Side-chain changes in a minibinder against cytidine deaminase

The target was cytidine deaminase from Candidatus Magasanikbacteria, possibly a single domain of that protein. Its site combined a helical surface of nonpolar and charged side chains with a neighbouring loop.

Target sequence: MEEKMKVVSFTSLPVWQQKLIFDADEARRHSSSPYSKFKVGAAIQCSQPNTDPVVVYLGCNVENAMYVVTHAEQAAINEACLNEPEKPYIIAIAVVLPAETIDQHALPCGYCRQWIREFGSDDTLVLGAKLNSAGDIWQVEVVTLEELLPFSFGPNNLGK

Starting sequence of the 63-residue binder: GEKYSFEELEKISKRKSKYVNMFLTDGSYVHFKTQKQFRRFLKHILKNGLENKVEYIDAKFFR

Backbone model:
């Protein structure tokens, strides 16, 4: 039985995926998270990597004093909906998490997995990137949405 | 825009660009909206010996 989750070094990825993670990391730096100090960035690619134009949307987490949080993934999806003429489709999503998660998965939470499912498919690529202690992108967890949310409920279940 | 080879990457990294597209040997490409984005990613490419993954760069500069 092969292990389902693939963990790879950042620089071994296809360069367009490295760029998507780079964009997510840039977005992470804009996070307003003074209470948790847990900065997350997300980037969603809505275009095939070989098509013109390249379409990428960004998000970062934002918190308030009541500890209510807008997730980076949700913010990126909101930007996509704001800017796309039709319902966006997520080819790939990259998420970048801080170094303190080095022993944990750097993947979207369950709430965000359902949001990604709304705009993606079983084939949607999910790239969970970890920072090392120096703040550099180090390891990347590479999975499909099917692997993260098996037997999912989605638009087709409602006849949509 | 104009097509630039790998040997010309140093030249274009310092010019203010309207856009830069980096075309990759696997048929994909990536887009840079700002010169800062491009310079940071180019540094990443060079530091990690990934220049053989770059087919060519399509760029347009301000006059």

In the starting design, the binder's third strand ran alongside the target loop from Pro49 to Val54, and its second and third strands together covered target Val15, Trp16 and Lys19. Its second helix faced the target's helical surface, including Phe10, Gln18, Phe22 and Glu26. All structures and binding outcomes described here were computed, and none was measured. Each variant was made from the running best, initially the starting design, and compared with it.

1. Leucine in place of Ser28, methionine in place of His44 and threonine in place of Asn48 likely diminished binding greatly, according to the model. Ser28 had rested against target Trp16 and Pro49, and Asn48 against target Thr11. His44 had contacted target Phe10 and Phe22 and formed a hydrogen bond to target Gln18, which methionine would be unlikely to preserve. The variant could not be placed reliably on the target, and no single change could be blamed.

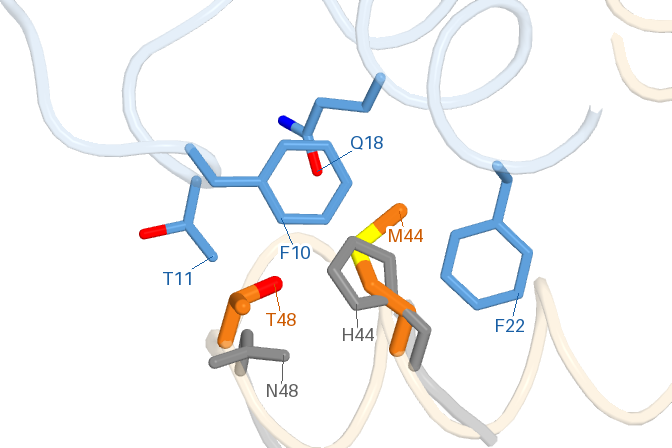
Methionine in place of His44 and threonine in place of Asn48 are laid onto the earlier design's pose, with old side chains gray, new ones orange, and target Phe10, Thr11, Gln18 and Phe22 blue. These views use one predicted model apiece and draw its polar contacts as dashes; the text counts only contacts that most of the models share.

2. With leucine in place of Tyr29, the predicted grip on the target tightened. This third-strand position gave up hydrogen bonds to target Asp52 and the backbone of target Thr51 and Val54, but still lay against those residues and kept its backbone hydrogen bond with target Pro49. Leucine also reached target Asn50, and binder His31 gained contact with target Val54. The smaller side chain may have let the strand settle more closely against the loop. This variant became the running best.

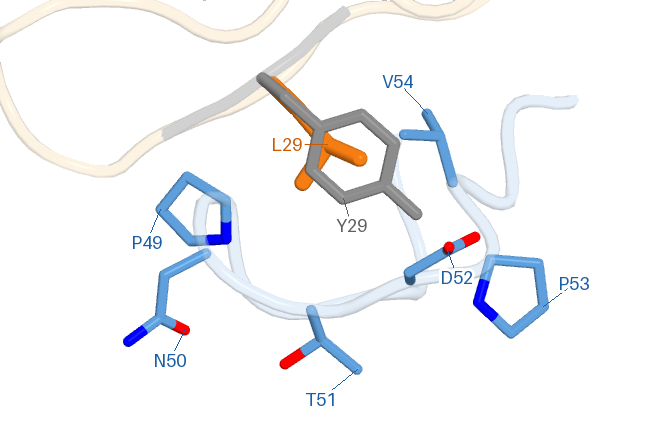
Leucine in place of Tyr29 is shown with the target residues from Pro49 to Val54.

3. Against the running best, the variant with serine in place of Leu24, asparagine in place of Leu29 and isoleucine in place of Phe41 lost heavily on predicted affinity. Leu24 had covered target Val15 and Trp16, whereas serine only grazed Val15, and Ile41 lost the contact Phe41 had made with that valine. Asn29 bonded to the backbone of target Thr51 but lacked leucine's packing along the loop. Binder Arg40 moved its salt bridge from target Glu26 to Asp25, while binder Lys36 paired with Glu26. The polar contacts apparently could not offset the combined loss of nonpolar packing.

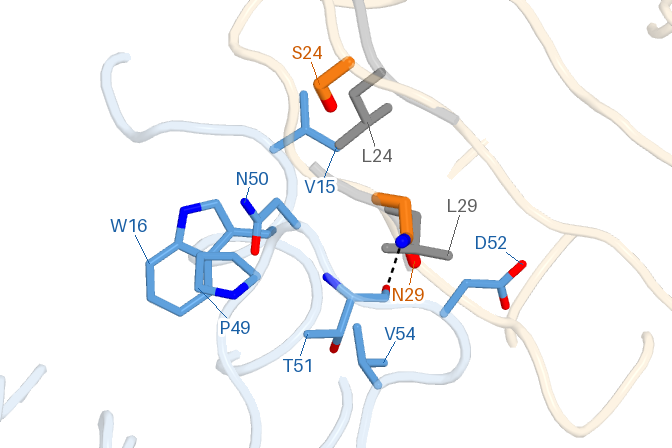
Asparagine in place of Leu29 and serine in place of Leu24 are shown with target residues including Val15, Trp16, Pro49 and Thr51.

4. The reading on tyrosine in place of Leu50 was a probable large loss in computed affinity. This binder loop residue had only brushed target Thr11 and Gln18, and tyrosine added a similarly faint contact with target Val15. Elsewhere, binder Leu24 lost target Trp16, and binder Lys53 lost target Val15. The bulkier ring may therefore have disturbed the seating of nearby parts of the binder.

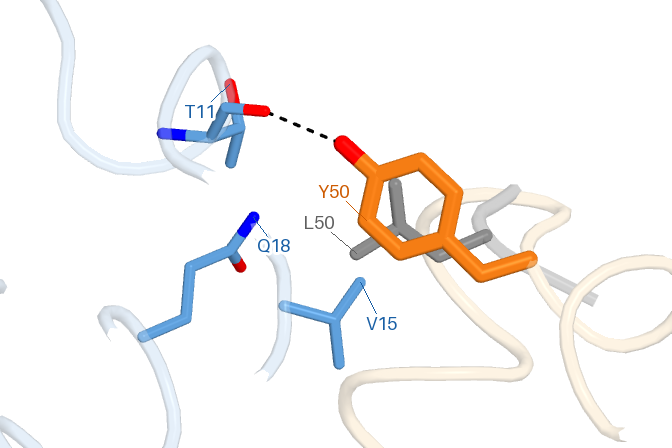
Tyrosine in place of Leu50 is shown with target Thr11, Val15 and Gln18.

5. Phenylalanine in place of Leu29, together with leucine in place of Phe41, sharply lowered the binder's predicted affinity. Leu29 had fitted along the target loop, while Phe41 had extended from the second helix across target Val15, Lys19 and Phe22. No dependable bound arrangement emerged. Removing a broad ring from that patch was a plausible cause, although the effects of the two changes could not be separated.

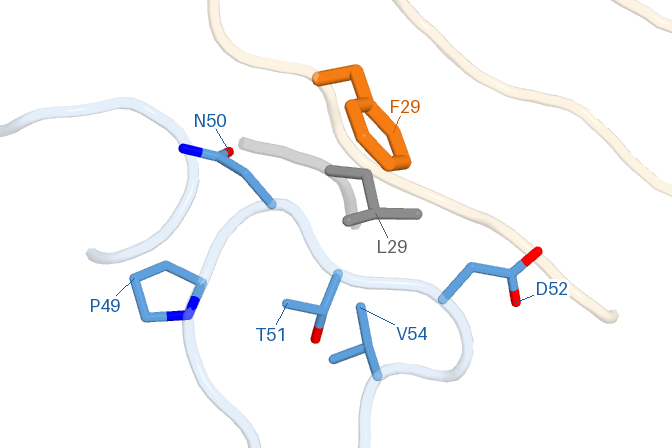
Phenylalanine in place of Leu29 is shown with target Pro49, Asn50, Thr51, Asp52 and Val54.

6. According to the model, isoleucine in place of Ser17 and leucine in place of Gln37 likely enhanced binding. Position 37, in the second helix, exchanged a hydrogen bond to target Asp23 for packing against target Glu26, whose side chain has a nonpolar stem. Leucine also suits a helix. Position 17, in a binder loop, made no persistent target contact before or after, but an indirect contribution could not be excluded. Both changes were carried forward.

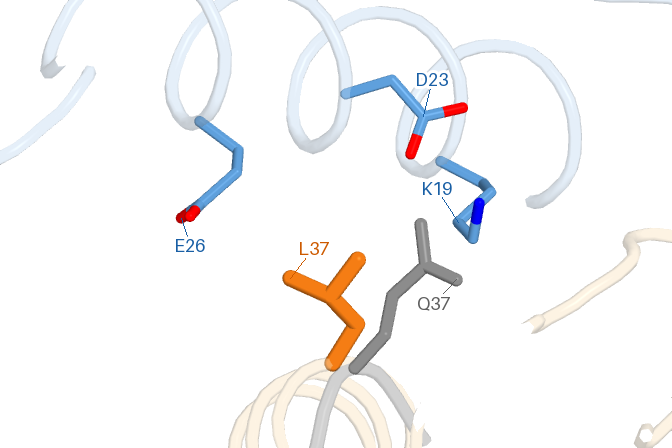
Leucine in place of Gln37 is shown with target Lys19, Asp23 and Glu26.

7. With tyrosine in place of Ser28 and aspartate in place of Arg40, the modelled grip loosened. Tyr28 retained contact with target Trp16 and Pro49 and added target Asn50. Asp40 still lay against target Phe22, but the salt bridge to target Glu26 disappeared, as did the close approach of a positive charge to target Arg29. Losing the bridge may have cost more than relieving the repulsion gained, though the larger residue at position 28 could also have contributed.

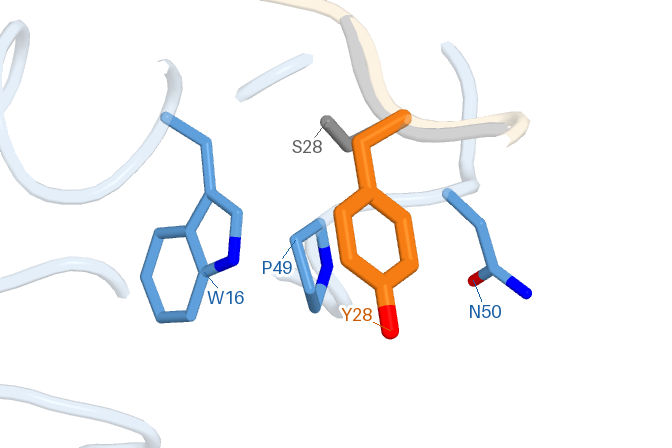
Tyrosine in place of Ser28 is shown with target Trp16, Pro49 and Asn50.

8. The variant with tryptophan in place of Ser28, phenylalanine in place of His44 and glutamine in place of Leu50 lost to the running best on predicted affinity by a wide margin. Trp28 reached only the target residues that serine had already touched. Phe44 stayed against target Phe10 but could not hydrogen-bond to target Gln18, which bonded to binder Gln50 instead. Target Asp52 lost contact with binder Leu29 and came near the like charge of binder Asp58, suggesting a poorer fit along the target loop.

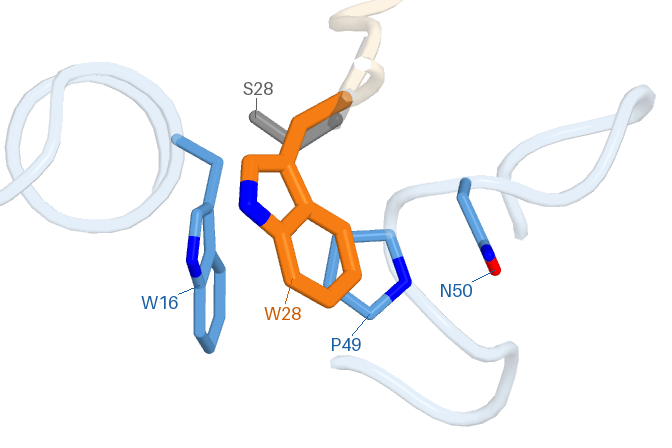
Tryptophan in place of Ser28 is shown with target Trp16, Pro49 and Asn50.

9. For glutamate in place of Lys47, the prediction was a probable loss in affinity. Neither residue at this second-helix position made lasting contact with the target, so the contacts did not explain the result. The charge reversal might have acted through longer-range electrostatics or helix stability.

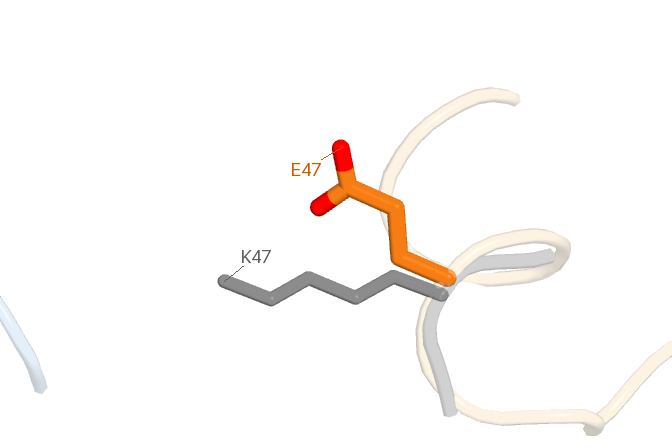
Glutamate in place of Lys47 is shown, with no target residue close enough to be drawn.

10. Methionine in place of Asn21, leucine in place of Phe32 and aspartate in place of Phe41 greatly lowered the computed affinity. Asn21 had only skimmed target Asp52, while Phe32 and Phe41 had both lain against target Lys19. The model found no convincing placement for the variant. Aspartate at position 41 was a likely liability, since it would bring a charge against target Val15 and Phe22, but it was not tested alone.

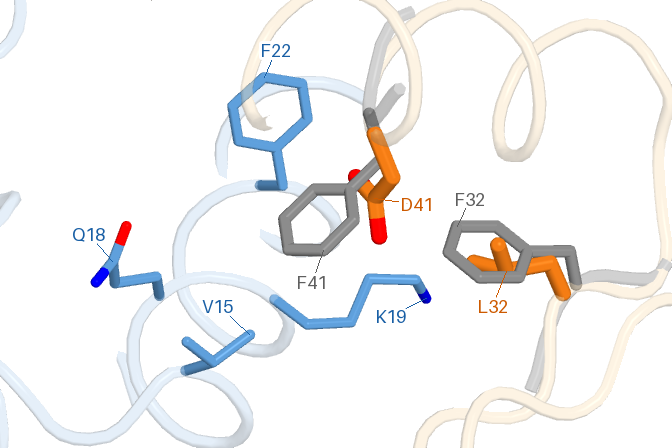
Aspartate in place of Phe41 and leucine in place of Phe32 are laid onto the earlier design's pose, beside target Val15, Gln18, Lys19 and Phe22.

11. By the model's estimate, phenylalanine in place of Tyr4 likely had no appreciable effect on binding. The change removed a hydroxyl group from the first strand, where neither ring engaged the target consistently. The running best retained tyrosine.

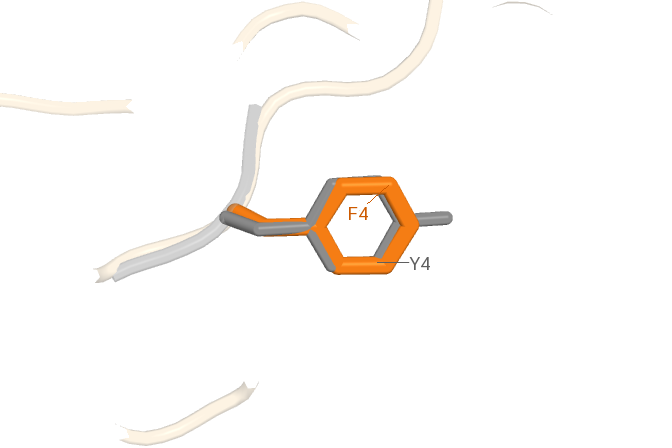
Phenylalanine in place of Tyr4 is shown, with no target residue near enough to appear.

12. With glutamate in place of Lys53, the predicted grip neither tightened nor loosened appreciably. Both side chains rested against target Val15 from the same binder loop position. That contact presumably depended on their carbon stems more than on the sign of their charge. Lysine was retained.

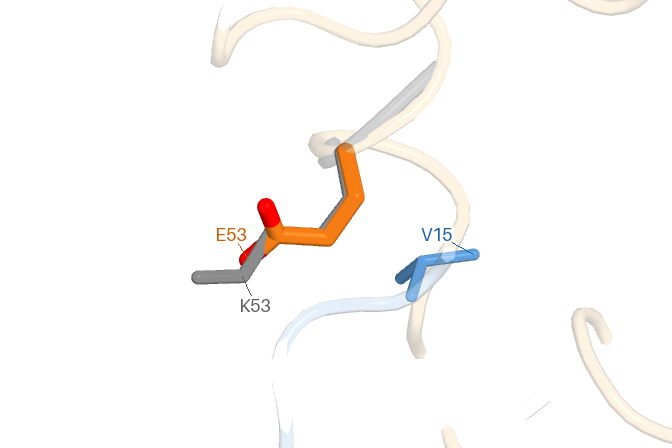
Glutamate in place of Lys53 is shown with target Val15.

13. Against the running best, the variant with serine in place of Leu9, tyrosine in place of Phe23 and valine in place of Leu29 won on predicted affinity. Phe23, in the second strand, had made no sustained target contact, but tyrosine formed a hydrogen bond to target Asp52. Val29 kept the backbone bond with target Pro49 and contact with target Val54, while giving up packing on target Asn50, Thr51 and Asp52. Position 9, in the first helix, stayed out of the interface. Valine suits a strand and may have left room for the tyrosine hydroxyl, although no change was isolated. All three were carried forward.

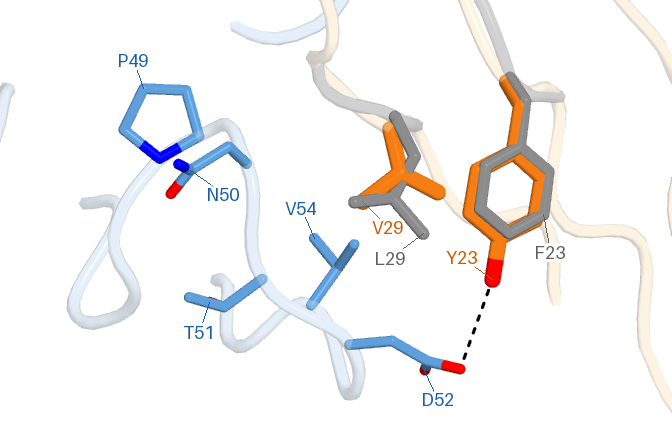
Valine in place of Leu29 and tyrosine in place of Phe23 are shown with target Pro49, Asn50, Thr51, Asp52 and Val54.

14. The estimate for valine in place of Asn21, phenylalanine in place of Asn48 and valine in place of Leu50 was a probable steep fall in modelled affinity. Position 21 lost its marginal contact with target Asp52, and Phe48 met target Thr11 as asparagine had. Val50 settled against target Val15 instead of grazing target Thr11 and Gln18. These modest differences did not account for so large an effect.

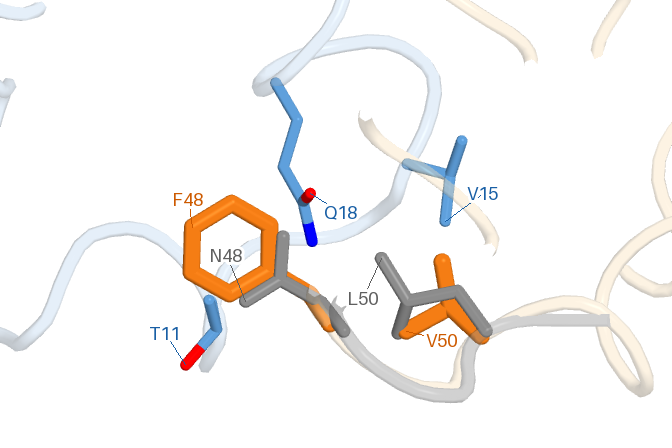
Phenylalanine in place of Asn48 and valine in place of Leu50 are shown with target Thr11, Val15 and Gln18.

15. Leucine in place of Val29, combined with glutamine in place of Val30, lowered the expected affinity severely. Val29 had touched target Val54, and Val30 had sat against target Trp16 and Lys19. The new complex was too uncertain for contacts to be assigned. Because Leu29 had been accommodated earlier, suspicion fell on the longer, polar glutamine beside the target's tryptophan. However, leucine had not previously been paired with binder Tyr23.

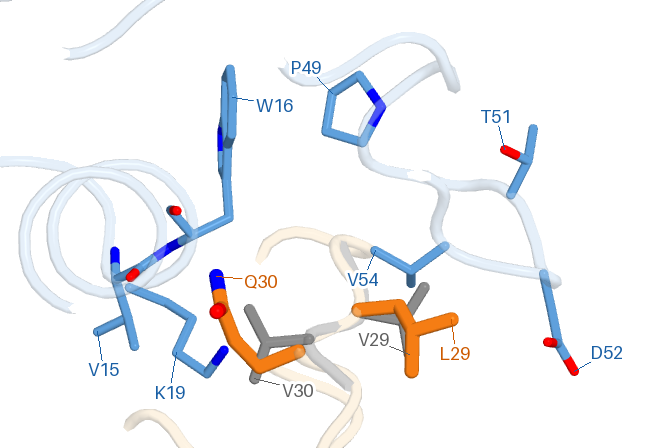
Glutamine in place of Val30 and leucine in place of Val29 are laid onto the earlier design's pose, with target residues including Trp16, Lys19, Pro49 and Val54.

16. The model indicated that aspartate in place of Asn21, phenylalanine in place of Leu24 and tyrosine in place of Phe32 likely diminished binding greatly. Asp21 brought a negative charge close to target Asp52, while Tyr32 kept the contact with target Lys19. Phe24 retained target Val15, but both it and binder Val30 lost target Trp16. Binder Ser28 left target Pro49 for target Val15, and binder Asp26 and Ser28 formed hydrogen bonds to the target's helical backbone. Charge repulsion and a shift of the sheet may both have contributed.

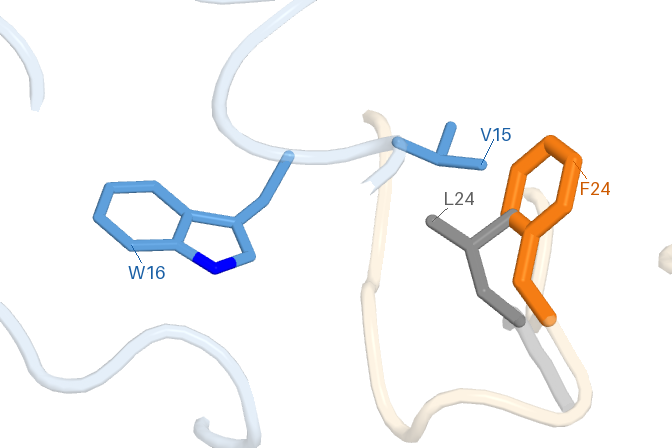
Phenylalanine in place of Leu24 is shown with target Val15 and Trp16.

The best design overall was variant 13, which was predicted to bind far better than the starting design and had a confidently modelled interface. It carried serine in place of Leu9, isoleucine in place of Ser17, tyrosine in place of Phe23, valine in place of Tyr29 and leucine in place of Gln37.

Final sequence: GEKYSFEESEKISKRKIKYVNMYLTDGSVVHFKTQKLFRRFLKHILKNGLENKVEYIDAKFFR

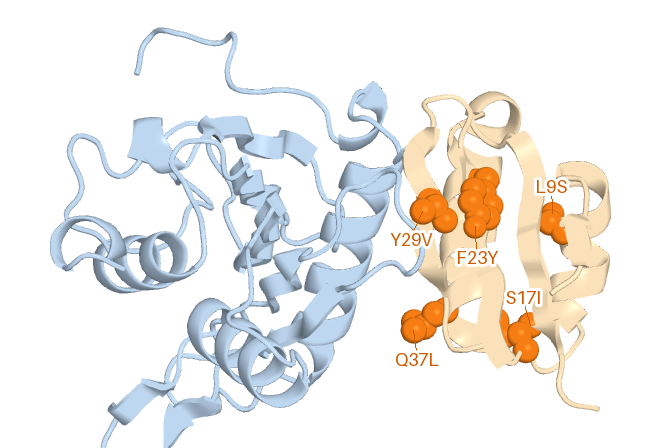
The whole final complex is shown with the target pale blue, the binder pale orange and the side chains that differ from the start as orange spheres.

The predictions favored a nonpolar centre, with binder Leu24, Val30, Phe32 and Phe41 covering target Val15, Trp16, Lys19 and Phe22. Along the target loop, they favored leucine or valine at binder position 29, with its backbone bonded to target Pro49, and, alongside valine, a tyrosine at position 23 bonded to target Asp52. On the second helix, the preferred design paired nonpolar Leu37 and positively charged Arg40 with target Glu26, and hydrogen-bonding His44 with target Gln18. It also kept a small serine at position 28.

The clearest changes to avoid, each predicted to weaken binding alone, were tyrosine in place of Leu50 and glutamate in place of Lys47, even though those positions had little or no direct contact with the target. On the less certain evidence of combined changes, the predictions also disfavored polar residues at binder positions 24 and 30, loss of the aromatic ring at 41, bulky residues at 28, and acidic residues at 21 and 40, near the target's own negative charges.